# Minibinder substitutions against LrpC

Target, the HTH-type transcriptional regulator LrpC from Bacilli: MDQIDREILRILQENAKISMKELAKAVHLTSPSVIERVRRLEEQQIIEGYHAHVSLKKLHRPIIALVMFKSTDCKALSNFCNNHPDVLECYRVAGEVSYIAKLATHSVESLEQFIDETMQYGTPSTNIVLSSYEKKVIDAFDMEE

Starting binder: SGPPSKGEQEERDAEKLKWFMGIRKSVLENIQSYNKEDTENALLFAQQIAPLAKKPKYKKLFEDLAKALEKRLAKVRAELAAAAQ

A model of the two together, with the target as the first chain:
Amino acid sequence: MDQIDREILRILQENAKISMKELAKAVHLTSPSVIERVRRLEEQQIIEGYHAHVSLKKLHRPIIALVMFKSTDCKALSNFCNNHPDVLECYRVAGEVSYIAKLATHSVESLEQFIDETMQYGTPSTNIVLSSYEKKVIDAFDMEE
Amino acid sequence: SGPPSKGEQEERDAEKLKWFMGIRKSVLENIQSYNKEDTENALLFAQQIAPLAKKPKYKKLFEDLAKALEKRLAKVRAELAAAAQ
């Protein structure tokens, strides 16, 4: 992956709806050259997909929590969480806890219900998320050799 | 796997209260460092926890927490307005 590919990735992470004509202008290439580079990045799974980034608050999911489990039945917990409509992300981890789920739901009551339902799988520890940062542009490490 | 017995339900209620009290403790310990967004979201949790409390003394604790967060929010808003001058 060369510096042109890195610049293409930077631009697409900021605006994936940019036209191939505008992208080609930005990286000083022809449109066919940029189209081919983008297709290779997709084919190589360097670009894994394109997704709309949504506002959880505007989707009526203002209650965001990280629920951490010391679980004795991680398979059953994972199946429950993977199929739960309020679970955004799940992590099997190695540390003082064994599983972490990130939720976005409409109320504390619905969060309480999730906690109640998961108590059969492990011991939950719930942290409410007050604010967060997510980096939008991720650069590749420079590999000199 | 039927519904929980009375003893099992009492234990689950106690664990949920312990969780709510832990949130209250964490908020009170850190409230002076909260920015506007932190304060707004903590207030949302406190306002929704209060009606879920089963005993009046615990409901009052979370109502008082909400009042503390409203005071913090007013202070943060005033500081932001002064900085915009």

All structures were predicted, and every change in binding was computed from them rather than measured.

## Binder helix 2 along the target surface

A42M scored below the starting design. The binder's A42, on helix 2, had only grazed the target's L130. The methionine candidate could not be placed reliably on the target, so a shortage of room for the longer side chain remained an inference.

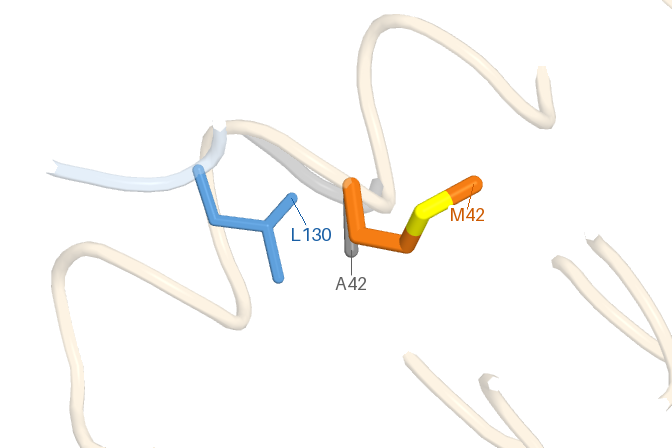
A42M beside target L130, with the old side chain in gray, the new one in orange and the target in blue. In every panel, a dashed line is a polar contact in that particular model; the description keeps to bonds found in a majority of the models.

E37S+Q48D underperformed the starting design in silico. On binder helix 2, E37 had rested against target S131, while Q48 had lain against target S107 and V108 and hydrogen-bonded to the V108 backbone. Both replacements were shorter and may have fallen out of reach, but no dependable pose emerged, and neither could be blamed alone.

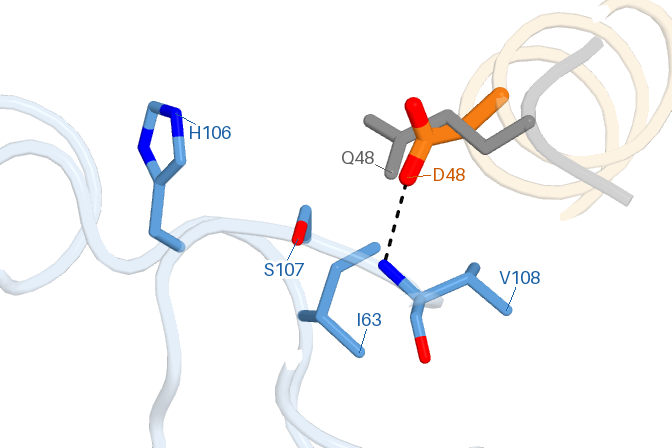
Q48D with target I63, H106, S107 and V108.

## Binder helix 1 and target E112

F20R was predicted to bind better than the starting design and became the current lead. On binder helix 1, a hydrophobic contact with target V108 gave way to a salt bridge with target E112, suggesting that a positive charge suited this acidic helix face. Among other shifts, binder W19 gained contact with V108 but lost its hydrogen bond to the target's T126 backbone.

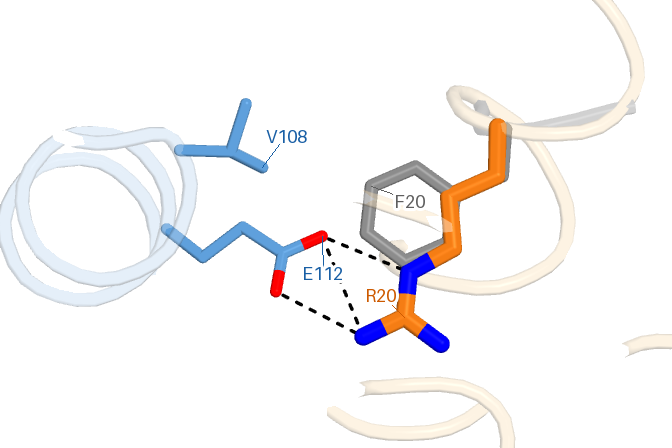
F20R with target V108 and E112.

## The target's L130–S131 loop and nearby strands

E37Y scored below the current lead. The binder's glutamate had sat against target S131, whereas tyrosine only skimmed L130 and S131, so the ring apparently fitted this loop less closely. Binder E15 also lost contact with target P124.

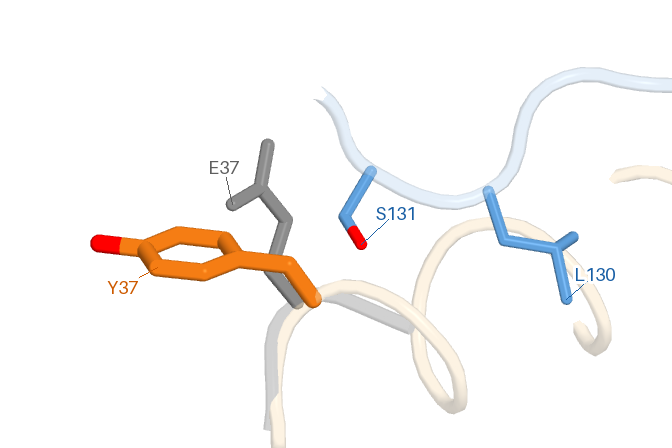
E37Y next to target L130 and S131.

D38E scored about level with the current lead and was not kept. On binder helix 2, both acids touched target L130 and hydrogen-bonded to S131. The longer glutamate added packing against S131, perhaps offset by contacts lost between binder E15 and target P124 and between binder L52 and target V108.

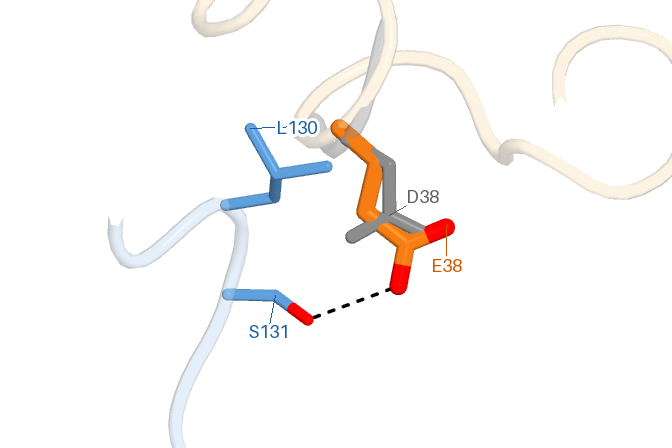
D38E next to target L130 and S131.

With F45N, the candidate was predicted to bind worse. F45, on binder helix 2, had spanned the target's I63, V108 and I128, while asparagine reached only I128. A polar amide was probably a poor match for this hydrophobic patch, where it would shed water without gaining hydrogen bonds in return.

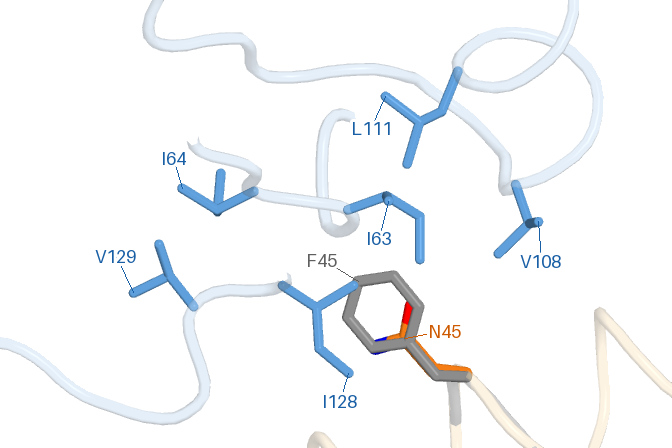
F45N amid target residues including I63, V108 and I128.

## The target's acidic helix face and I128

K16H+I23F outperformed the current lead in silico, and both helix 1 substitutions were carried forward alongside F20R. Binder H16 kept the lysine's contact with target E112 and replaced its salt bridge to D116 with a hydrogen bond. Binder F23 met target I128 as isoleucine had, possibly covering it more fully. The gain could not be assigned to either substitution alone.

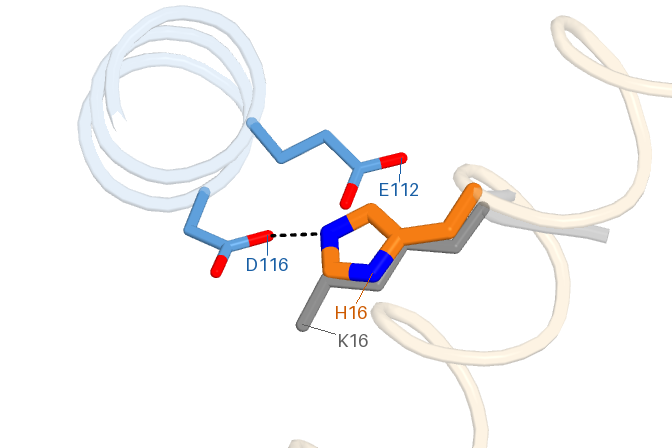
K16H facing target E112 and D116.

## Polar edges and the hydrophobic patch

D38E, tried again on this new background, left predicted binding about unchanged and was set aside. The binder's glutamate again preserved the contact with target L130 and the hydrogen bond to S131. It also leaned against S131 as binder E37 lost that contact, which looked like an even trade between neighbors.

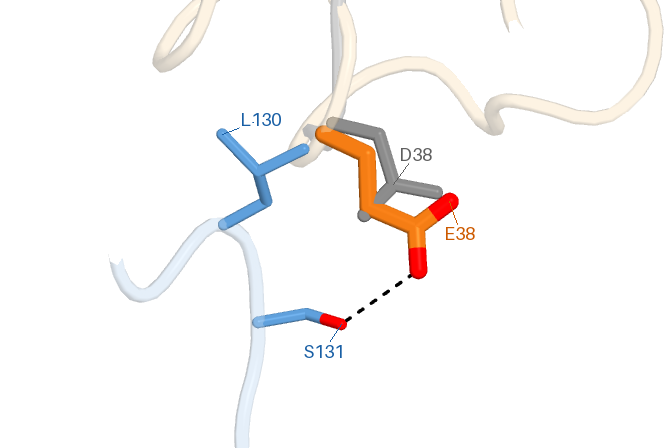
D38E at the target loop carrying L130 and S131.

E15V+Q48I scored below the current lead. On binder helix 1, V15 held on to target M119 but no longer reached P124. Binder I48 still touched target V108, but its hydrocarbon side chain could not reproduce glutamine's hydrogen bond to the backbone there. Binder N41 also lost its hydrogen bond to target K57, and binder L44 parted from target P62 and I63, suggesting a looser seat for helix 2.

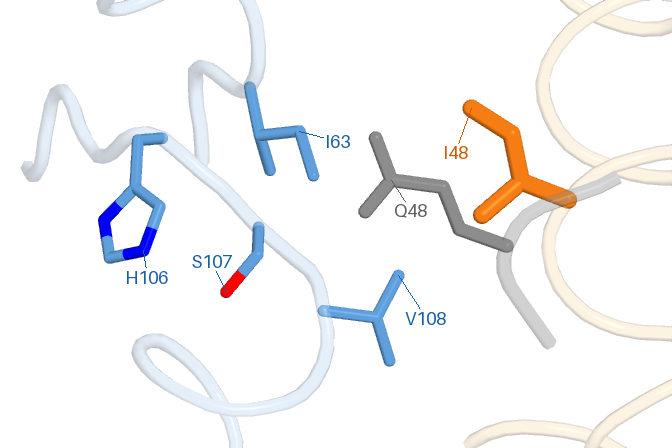
Q48I with target I63, H106, S107 and V108.

F45V scored above the current lead and replaced it. The binder's valine retained target I128 while giving up I63 and V108, so the contacts alone did not explain the gain. Asparagine had kept the same partner and fared worse than phenylalanine. The site therefore seemed to prefer a side chain that was both compact and nonpolar.

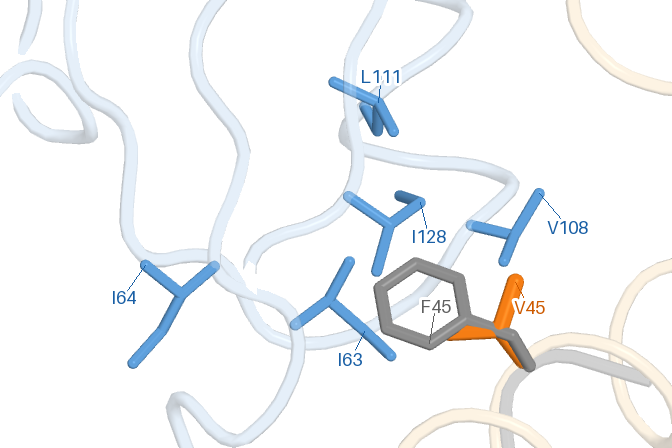
F45V amid target residues including I63, V108 and I128.

E15V alone made little difference in silico and was not adopted. Binder V15 again kept target M119 and lost P124, while binder E11 and R12 picked up contacts with M119, perhaps compensating. This pointed to Q48I as the likelier liability in the earlier pair, although the background had since changed.

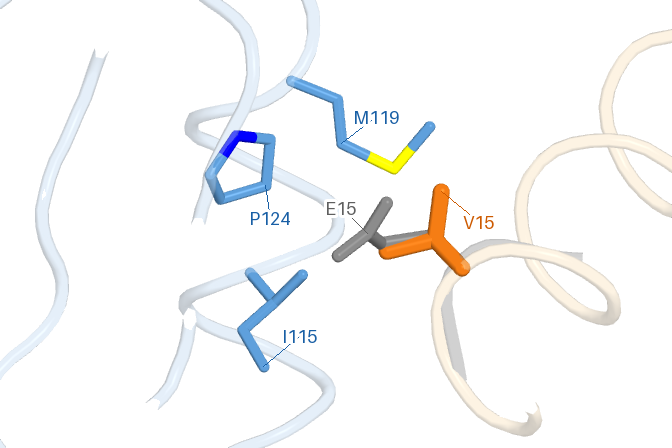
E15V near target I115, M119 and P124.

D38Y+V45Y was predicted to bind far worse than the current lead. Binder Y38 lay against target L130 and S131 and kept the S131 hydrogen bond, while binder Y45 reached target I63 as well as I128. Binder E37 slipped off S131, but the contacts hardly accounted for so large a drop. Either ring, or both, may have crowded helix 2.

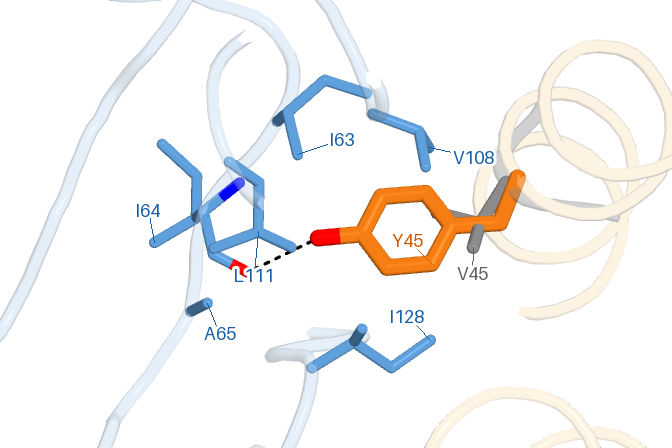
V45Y among target residues including I63, V108 and I128.

A42E underperformed by a wide margin in silico. The binder's glutamate pressed against target L130, which alanine had merely brushed. Binder D38 lost both its L130 contact and its hydrogen bond to target S131, and binder E37 lost S131 too. Together with A42M, this suggested that position 42 needed to stay small, with a charge beside leucine a possible further cost.

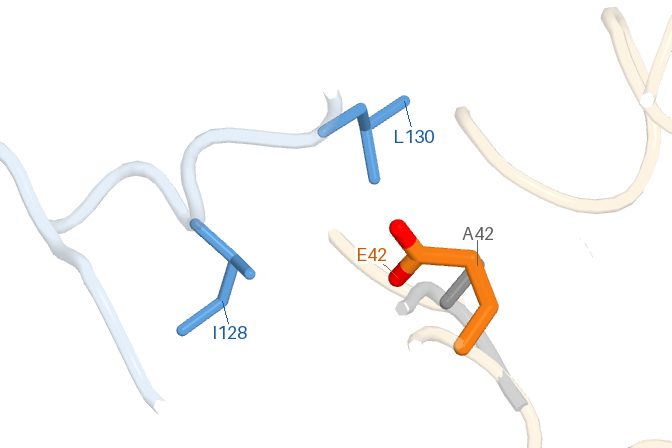
A42E beside target I128 and L130.

Q48E scored on a par with the current lead, which kept its glutamine. Binder E48 preserved the contacts with target S107 and V108 and the hydrogen bond to the V108 backbone, although binder I49 lost touch with V108. Glutamate matches glutamine in length and can also accept a hydrogen bond, which plausibly mattered more than charge.

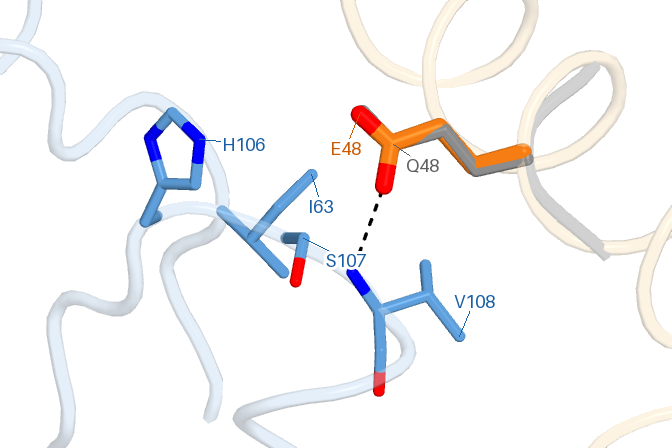
Q48E with target I63, H106, S107 and V108.

## Binder helix 3

For A78K, predicted binding was essentially the same, and the substitution was dropped. Neither alanine nor lysine at this position on binder helix 3 made a lasting contact with the target, consistent with a site outside the interface.

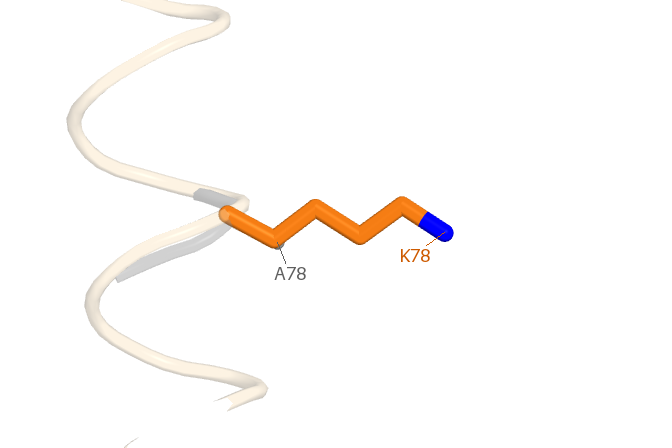
A78K, with no target residue near enough to be drawn.

## Target M119 and the hydrophobic patch

E11F+V45M scored below the current lead. On binder helix 1, F11 settled against target M119, which glutamate had scarcely reached, and binder R12 joined it there. Binder M45 extended beyond target I128 to I63 and V108, while binder L44 lost I63. The result fitted a preference for a compact residue at position 45, but the effects of the two substitutions could not be separated.

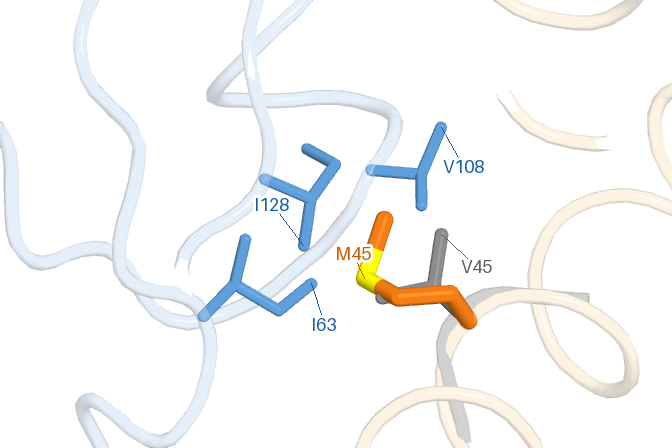
V45M with target I63, V108 and I128.

## The whole interface

The best design carried K16H+F20R+I23F+F45V and was predicted to bind far better than the starting design, with a confidently modelled interface.

Final binder: SGPPSKGEQEERDAEHLKWRMGFRKSVLENIQSYNKEDTENALLVAQQIAPLAKKPKYKKLFEDLAKALEKRLAKVRAELAAAAQ

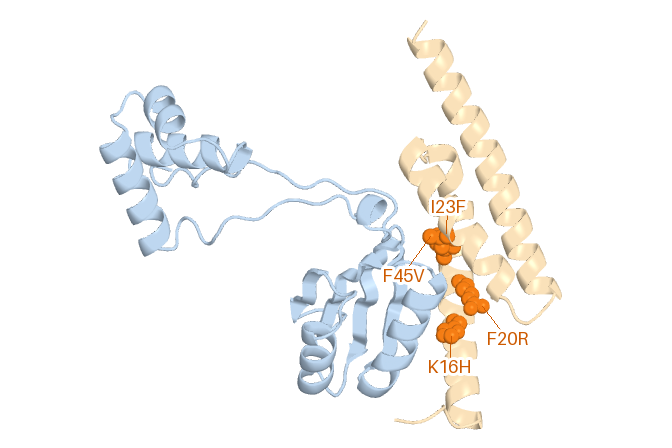
The final complex, with the target in pale blue, the binder in pale orange and the side chains that differ from the start as orange spheres.

On binder helix 1, the predictions favored polar partners for the target's acidic helix: arginine at 20 for a salt bridge to E112, and histidine at 16 for a hydrogen bond to D116. Next to them, binder W19 covered target V108, L111, T126 and I128 and hydrogen-bonded to E112, while binder F23 met I128. H16 and F23 were supported only as a pair.

On binder helix 2, they favored a compact hydrophobic residue at 45, alanine at 42, glutamate at 37, either acid at 38 to bond with target S131, and glutamine or glutamate at 48 to reach the target's V108 backbone. Binder Y34, N41, L44, I49 and L52 also lined the interface but were never varied.

The predictions argued against larger residues at 42, a polar amide at 45 and tyrosine at 37. Less directly, through paired substitutions, they also disfavored shorter or nonpolar residues at 48 and renewed bulk at 45. Touching more of the target did not by itself improve predicted binding, which seemed to depend more on matching each site in size and polarity.